Fitting a minibinder to a deaminase

How does a small protein grip a surface where nonpolar side chains lie among hydroxyl groups and charges? It has to cover the greasy parts while leaving the polar groups either a partner or access to water. The target here, a deaminase, poses this problem across a set of strands and their bordering loops.

The target sequence is MHTAPTDTSGDPRLSWSSTEPHRAPALRQRRDGILPAVAAALTVRGETLTCTAGKADRPPTLHPLVQDFLDTLGSAQRERFTGRCPEAILLSRHLTATEENRSKRARRKPLTHGEARRSLKQAKLTARRIREDGDPLHGSYAPPCRSCTAMLAHFGVQAVDPTEKN

The starting binder, 70 residues long, is QDYYIRPVKKGLPKGYAKYEAYDEDGNLLATLSYDKNHPDDYEVTYESKSVSKSDKRIILLLFELIIQLQ

A model of the two together, with the target as the first chain:
């Protein structure tokens, strides 16, 4: 069975050295050389959006409905990276597309929260960790942080762990 | 680097799904195909020799996420 290409030989020179964790070897400050931390997908009405996200990314431009909600969070629900998580990016991309697909007359008005929730009915979202080659945590489920948990509830979006049993 | 993954909706055998992964410049990097009745037997083809090992690992993960949400 070929579920995915597998490199069983492994290159022992690919391992990230942890001797000095804050000194990543040879990594420049280029976007292309920085490994993202999370991969995520959002599915709604048969359409699927994907993204990656990491600490080195520029802060994303979020849809106003998402940004406005995150701005209401108190300290108990805010985290250092609130607004940079893949869940917020995926919701924002979906809501922007939803807003742009409305009629020209409707697009003269801001998208409402009710419209956003309706567009996200039965939506599912999941995310997984991205790690260096050989790290056993690579591909493990990445649950939403406190901020994104609140955000997903606000928009009625289900975060799913596909490895969970009923 | 971001990846833009979209479905291929036409020209597929009955019961198959296909997805294409592109870079930010619109270059095709990889394709995913599988029989929806046997998603564990999915096939990934890399369309460019310049796709790095790290990019391959990320693209594979994104493809697996898509299959899992179906």
């Amino acid at each position: 069975m070929h579920t995915a290409p597998t490199d069983t030989s492994g290159d022992p020179r690919l391992s990230w050295s942890s001797t000095e964790p804050h000194r990543a070897p040879a990594l420049r400050q280029r976007r292309d050389g920085i490994l993202p931390a999370v991969a995520a997908a959002l599915t709604v009405r048969g359409e699927t959006l994907t993204c990656t996200a990491g600490k080195a990314d520029r802060p994303p431009t979020l849809h106003p409905l998402v940004q406005d909600f995150l701005d209401t969070l108190g300290s108990a629900q805010r985290e250092r990276f609130t607004g940079r998580c893949p869940e917020a990016i995926l919701l924002s991309r979906h809501l922007t597309a939803t807003e742009e697909n409305r009629s020209k007359r409707a697009r003269r008005k801001p998208l409402t929260h009710g419209e956003a929730r309706r567009s996200l009915k039965q939506a599912k979202l999941t995310a997984r960790r991205i790690r260096e080659d050989g790290d056993p945590l690579h591909g493990s489920y990445a649950p939403p942080c406190r901020s994104c948990t609140a955000m997903l509830a606000h928009f009625g979006v289900q975060a799913v762990d596909p490895t969970e049993k009923n | 680097q971001d990846y833009y993954i979209r479905p291929v909706k036409k020209g597929l055998p009955k019961g198959y799904a296909k997805y294409e992964a592109y870079d930010e410049d619109g270059n095709l990097l990889a394709t995913l195909s599988y029989d929806k009745n046997h998603p564990d037997d999915y096939e990934v083809t890399y369309e460019s020799k310049s796709v790095s090992k790290s990019d391959k690992r990320i693209i594979l993960l994104l493809f697996e996420l898509i299959i899992q949400l179906q």

Every structure below is computed, and every verdict on binding comes from a prediction about the interface rather than a measurement. Each mutant is made from the template, meaning the best design so far, and compared with it. Residues belong to the binder unless marked as the target's.

Imagine a binder that differs from the starting template only by D2->E/D40->E. How would its affinity compare? Predicted affinity is roughly unchanged, and the template stays. Loop residue D2 only grazes target T52, whereas E2, in a shifted pose, lies against target E20 and forms a salt bridge with target R93, for no net gain. Loop position 40 has no lasting contact either way.

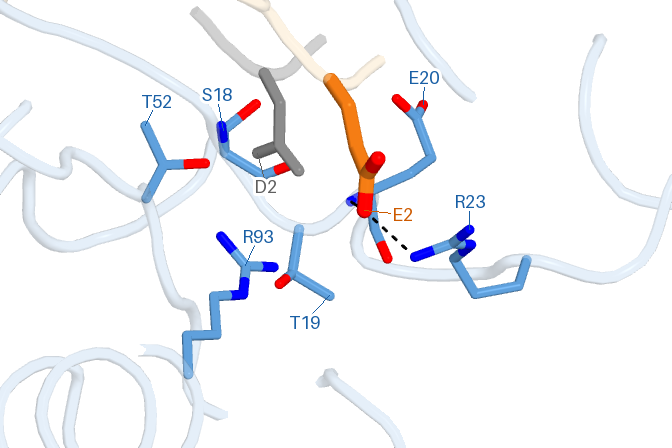
D2->E is shown near target E20, T52 and R93, with the old side chain gray, the new one orange and target residues blue. Each close-up shows one of several predicted models, with close polar atoms joined by dashes; the text goes by what most predictions agree on, which may be fewer bonds.

Does D40->E/S54->R improve affinity? No, predicted affinity is steady, and neither substitution is kept. In the binder's helix, S54 just brushes target L35, while R54 rests on it and hydrogen bonds to the backbone of target I34. Meanwhile R57 loses its salt bridge to target D133 and its packing against target H138, which may cancel the gain.

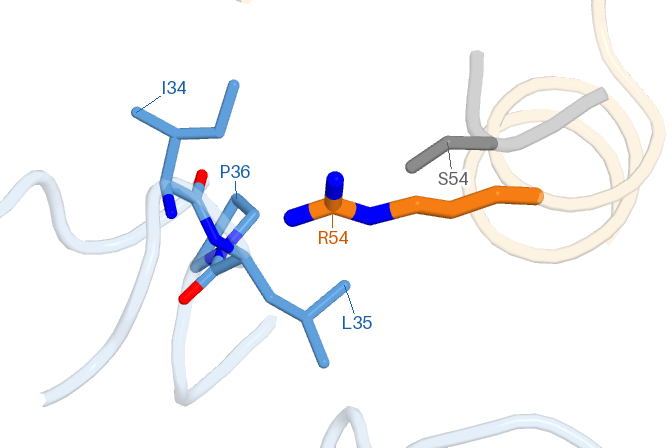
S54->R is shown with target I34, L35 and P36.

Does R57->Y/L61->G make a weaker binder? Yes, a far weaker one is predicted. In the template's helix, R57 hydrogen bonds to the backbone of target R131 and E132 and pairs with target D133, while L61 covers target A39, R128 and G139. The mutant cannot be placed reliably, so its contacts are unknown. Plausible causes include the lost charge, the lost nonpolar bulk and glycine's tendency to loosen helices.

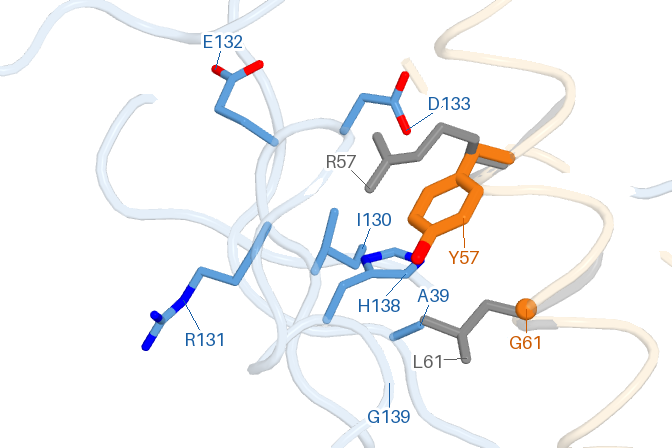
R57->Y/L61->G is laid onto the template's pose, near target A39, R131, D133 and H138.

Is D41->E/Y42->W expected to enhance or reduce affinity? Neither is expected, so the template stands. These loop positions make no stable target contact before or after. As the pose shifts, E64 gains a salt bridge to target R128 and R57 loses its bridge to target D133, perhaps an even trade.

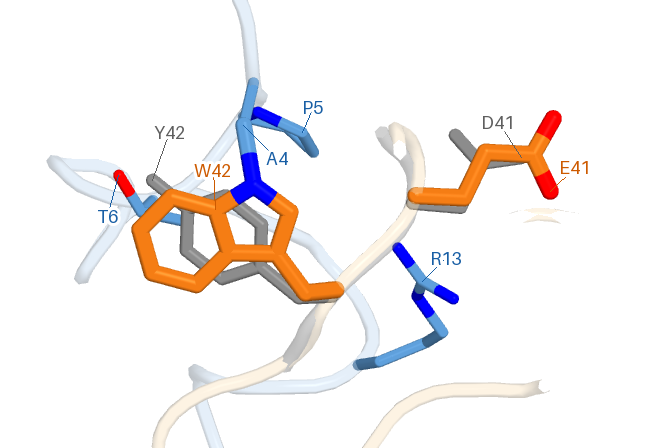
D41->E/Y42->W is shown near target A4, P5, T6 and R13, with the old binder laid onto the new pose.

Could S54->R/Q68->F boost binding? Yes, it is predicted to, and this mutant becomes the template. R54 again reaches target I34 and L35. Near the helix's end, Q68 hydrogen bonds to target R128 and touches target P162; F68 gives up that bond and spreads over target T126, V160, P162 and N166. Since R54 brings no gain alongside E40, the ring's cover of nonpolar surface is the likelier cause, though it is not tested alone.

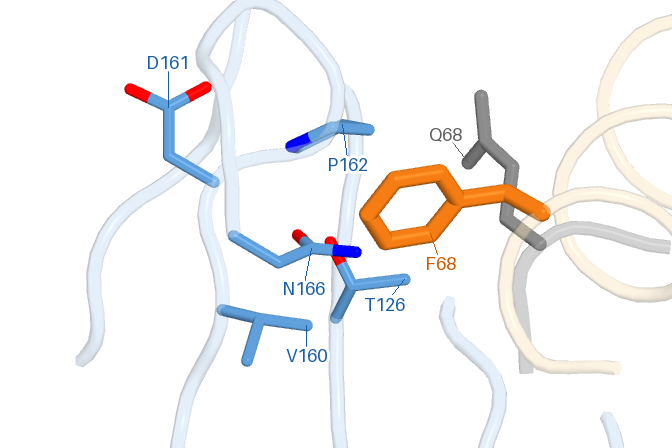
Q68->F is shown with target T126, V160, P162 and N166, with the old binder laid onto the new pose.

Suppose the new template carries L62->F/L69->F. How would it compare? Its computed affinity is far lower. Both positions face the target's strands from the helix. F62 keeps leucine's contacts with target A39 and T52 and adds target T50 and C51, while F69 trades target L42 for L125. However, I66 leaves target T50 and F68 leaves target T126, suggesting that the bulkier rings unseat their neighbours.

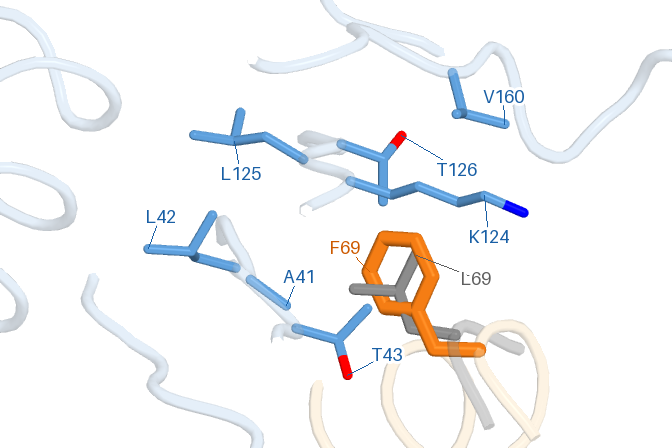
L69->F is shown among target A41, T43, K124, L125 and T126.

Would S52->Q/L61->Q improve affinity? No, predicted affinity drops. Loop position 52 has no regular partner in either form. Q61 retains leucine's contact with target R128 and hydrogen bonds to target H138, but leaves target A39. A polar amide probably suits that small nonpolar spot less well, and salt bridges gained by R57 and E64 do not make up the difference.

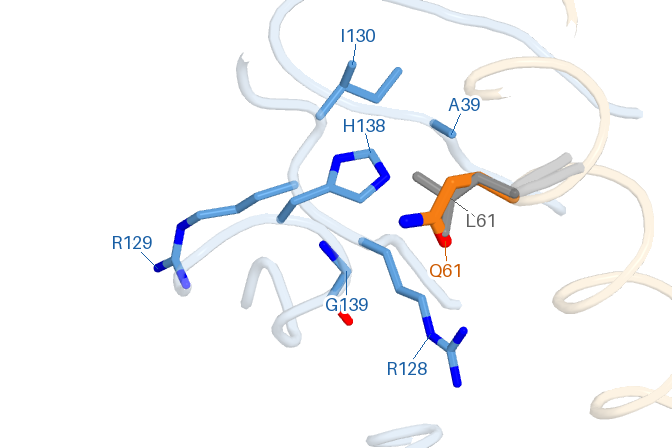
L61->Q is shown with target A39, R128 and H138.

Is the binder weaker with R57->K/L69->T? Yes, much weaker in the prediction. K57 keeps the bond to the backbone of target R131 and pairs with target D133, though it lacks arginine's hydrogen bond to target H138. L69 nestles among target A41, L42, T43, K124 and T126, whereas T69 only hydrogen bonds to target T43. That lost packing looks the larger cost, but lysine may contribute.

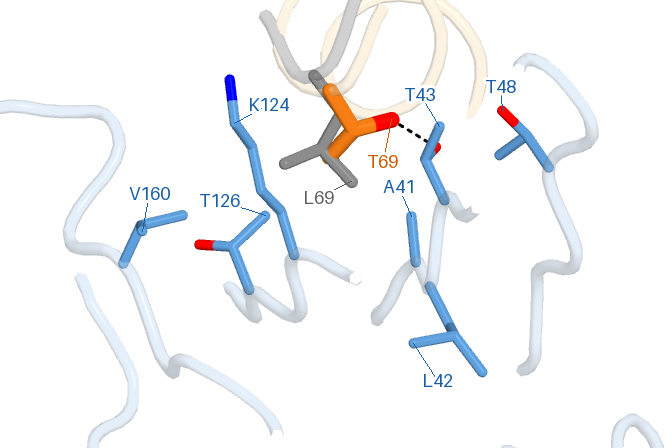
L69->T is shown with target A41, L42, T43, K124 and T126.

Should we expect R54->W/R57->Q to enhance or reduce affinity? It is expected to reduce it. W54 leans on target R30 and L35 but lacks arginine's bond to the backbone of target I34. Q57 hydrogen bonds to target D133 instead of target R131 and H138. Losing these backbone bonds, along with positive charge beside an acidic loop, may explain the decline.

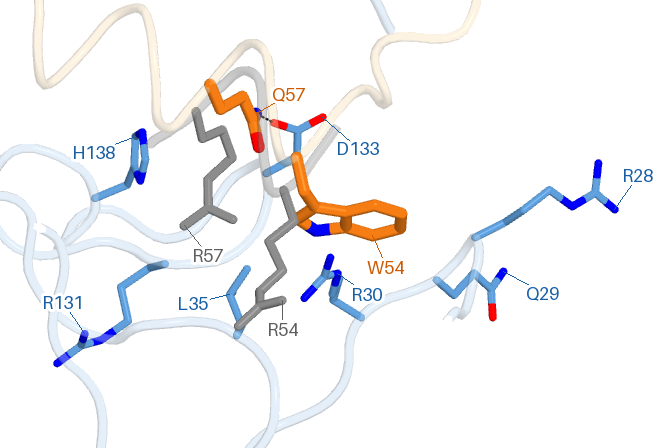
R54->W/R57->Q is shown with target R30, L35, R131, D133 and H138.

Might R57->N/I58->F strengthen binding? No, predicted binding falls sharply, and no trustworthy arrangement of the complex emerges. In the template, helix residue I58 fits against target P36 and I130. Phenylalanine may be too large there, and asparagine may be too short to make arginine's bond to target R131, but the two effects cannot be separated.

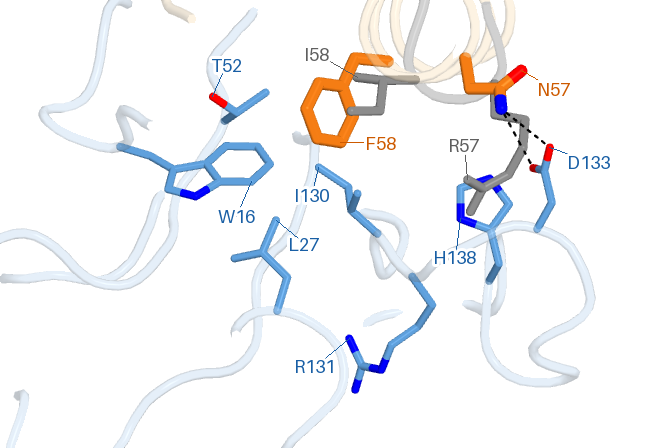
R57->N/I58->F is shown with target I130, R131, D133 and H138.

Picture the template with only K9->R/Y19->W changed. Where would its affinity stand? It is predicted to be higher, and both substitutions are carried forward. Neither loop residue K9 nor strand residue Y19 holds a steady contact in the outgoing template. R9 forms a salt bridge with target E47, and W19 lies against target T48. Together they appear to extend the interface beyond the helix, though neither can claim the credit alone.

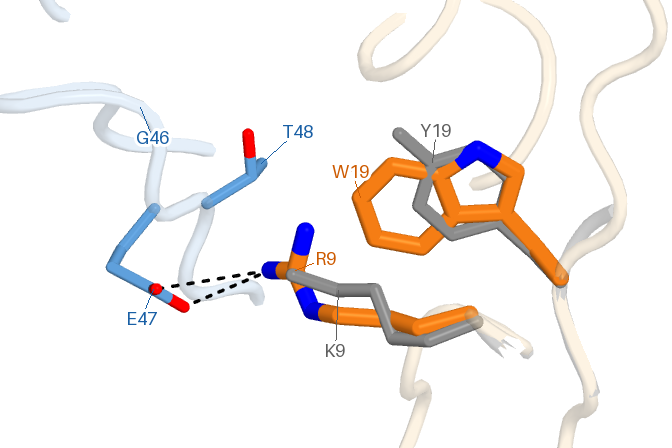
K9->R/Y19->W is shown with target G46, E47 and T48, with the old binder laid onto the new pose.

Does affinity improve with E20->R/D25->N? No, it holds steady in the prediction, and the template is retained. Position 20, on a strand, and position 25, in a loop, make no persistent target contact before or after, which may be why removing their negative charges matters so little.

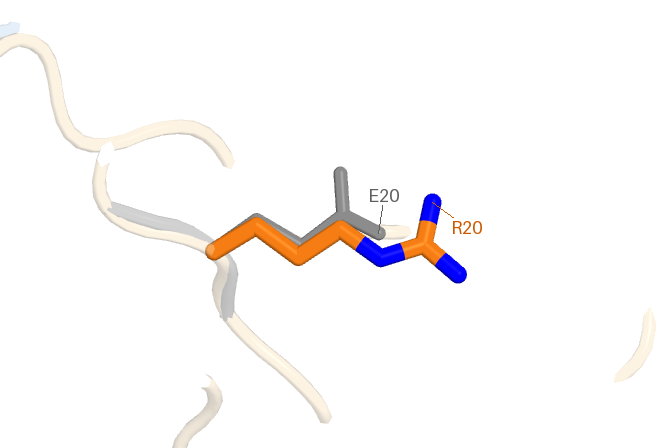
E20->R is shown with the old binder laid onto the new pose and no target residue close enough to draw.

Would R57->E/L62->V weaken the binder? Yes, the predicted loss is large. R57 bonds to the backbone of target R131 and rests on target D133, whereas E57 brings a negative charge close to that aspartate and is probably repelled. The shorter V62 touches target T50 instead of A39 and T52, and R54 loses its bond to target I34, so the damage may have several sources.

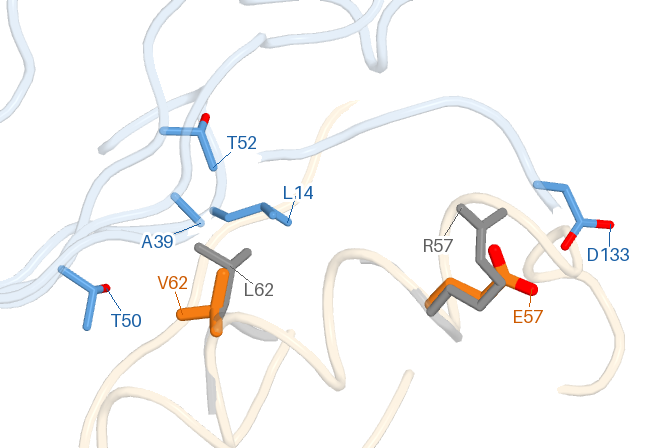
R57->E/L62->V is shown with target A39, T50, T52 and D133, with the old binder laid onto the new pose.

Is Y3->I/E43->K likely to raise or lower affinity? It is expected to lower it. Neither loop position 3 nor strand position 43 engages the target consistently in either design. The pose shifts and L65 gains contact with target A41, but the contacts do not explain the loss.

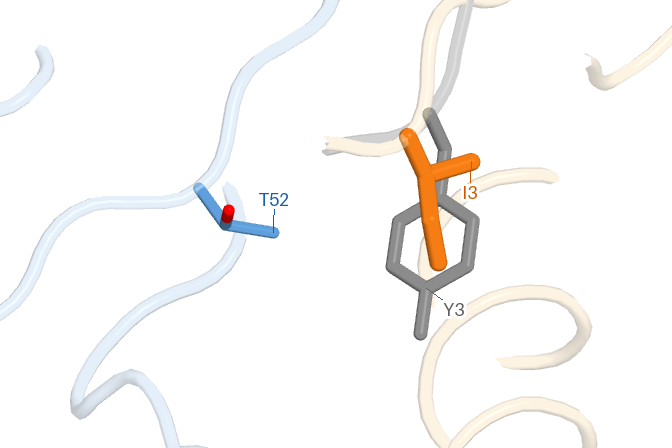
Y3->I is shown near target T52.

Could E43->D/F68->Q tighten binding? No, binding is predicted to weaken. Position 43 still has no steady partner. Q68 recovers its hydrogen bond to target R128 and still touches target P162, but gives up the ring's hold on target T126 and V160. This supports a preference for nonpolar cover here, although an indirect effect of D43 cannot be excluded.

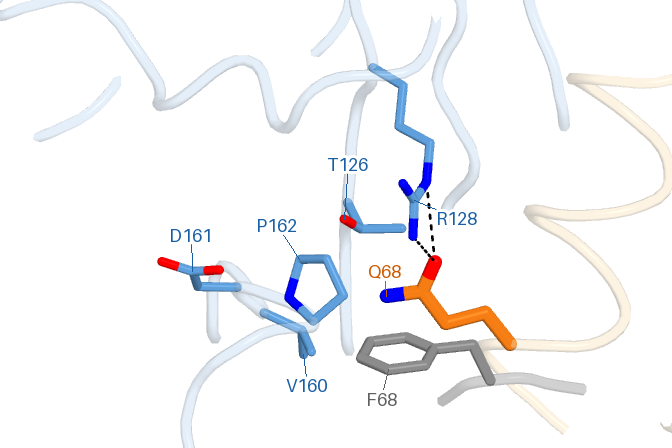
F68->Q is shown with target T126, R128, V160 and P162.

Consider a mutant differing only by R9->E/R57->L. How would it compare with the template? Its modelled affinity is far lower. E9 loses the salt bridge to target E47, and L57 settles against target H138, leaving target D133 and the backbone of target R131. Each substitution removes a positive charge from beside a target acid, so both may hurt, despite a new salt bridge between D2 and target R93.

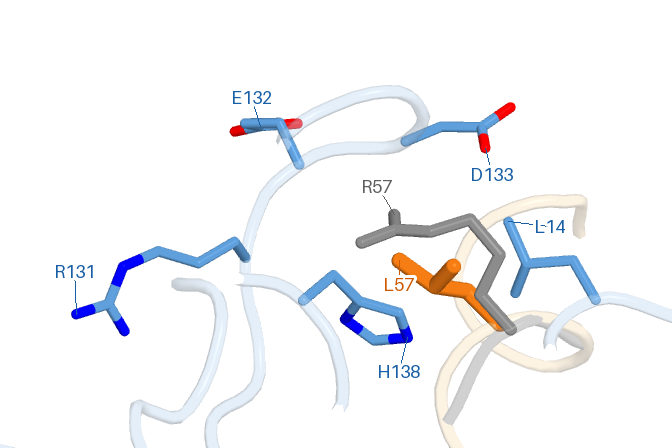
R57->L is shown with target R131, E132, D133 and H138, with the old binder laid onto the new pose.

Does F68->Y/L69->V give better affinity? No, computed affinity drops. Y68 stays on target V160 and P162 and hydrogen bonds to the backbone of target D161, but leaves target T126. V69 keeps target A41 and T43 while losing target L42, K124 and T126. The added bond seemingly cannot replace the lost packing.

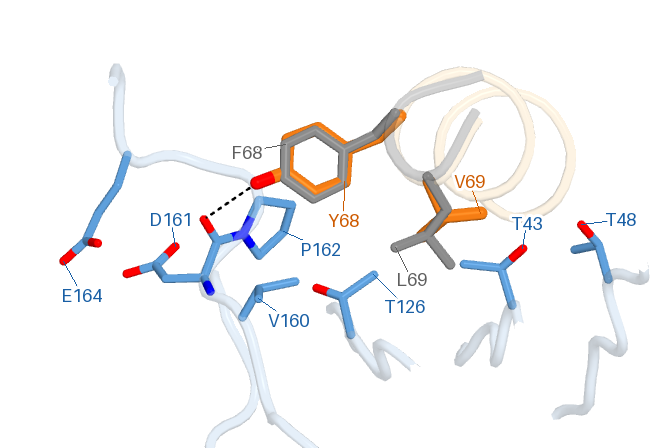
F68->Y/L69->V is shown with target T43, T126, V160, D161 and P162.

The best design overall carries K9->R/Y19->W/S54->R/Q68->F. It is predicted to bind far better than the start, and its interface is modelled with confidence.

Its sequence is QDYYIRPVRKGLPKGYAKWEAYDEDGNLLATLSYDKNHPDDYEVTYESKSVSKRDKRIILLLFELIIFLQ

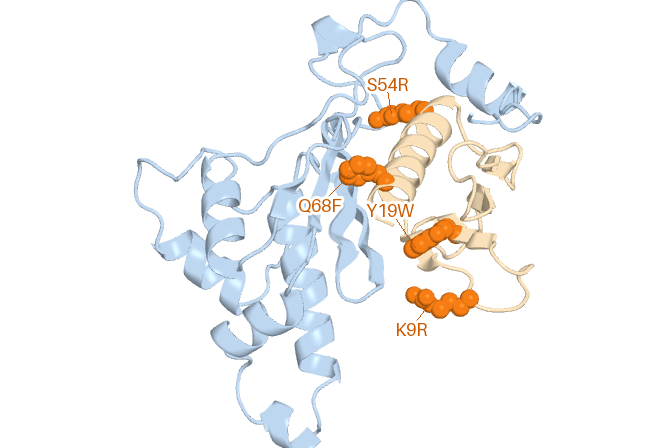
The whole final complex is shown with the target pale blue, the binder pale orange and the side chains that differ from the start as orange spheres.

What, then, does this target want? The predictions favor a helix that lays aliphatic side chains across its strands and adjoining loops: I58 on target P36 and I130, L61, L62 and L65 around target A39, I66 on target T50, and L69 among target A41, T43, K124 and T126. Leucine fares best of the residues tried at 61, 62 and 69, while position 68 favors phenylalanine over target T126, V160 and P162.

Around this core, the predictions favor positive side chains. R57 bonds to the backbone of target R131, and every mutant replacing it fares worse. K53 pairs with target D133 and R9 with target E47, beside W19 on target T48. R54 reaches the backbone of target I34, though its own benefit is unproven.

Because the substitutions come in pairs and the pose usually shifts, these preferences remain inferences. They argue against negative charge near target D133 or E47, against rings at both 62 and 69, and against trading close nonpolar packing at 61, 68 or 69 for a hydrogen bond.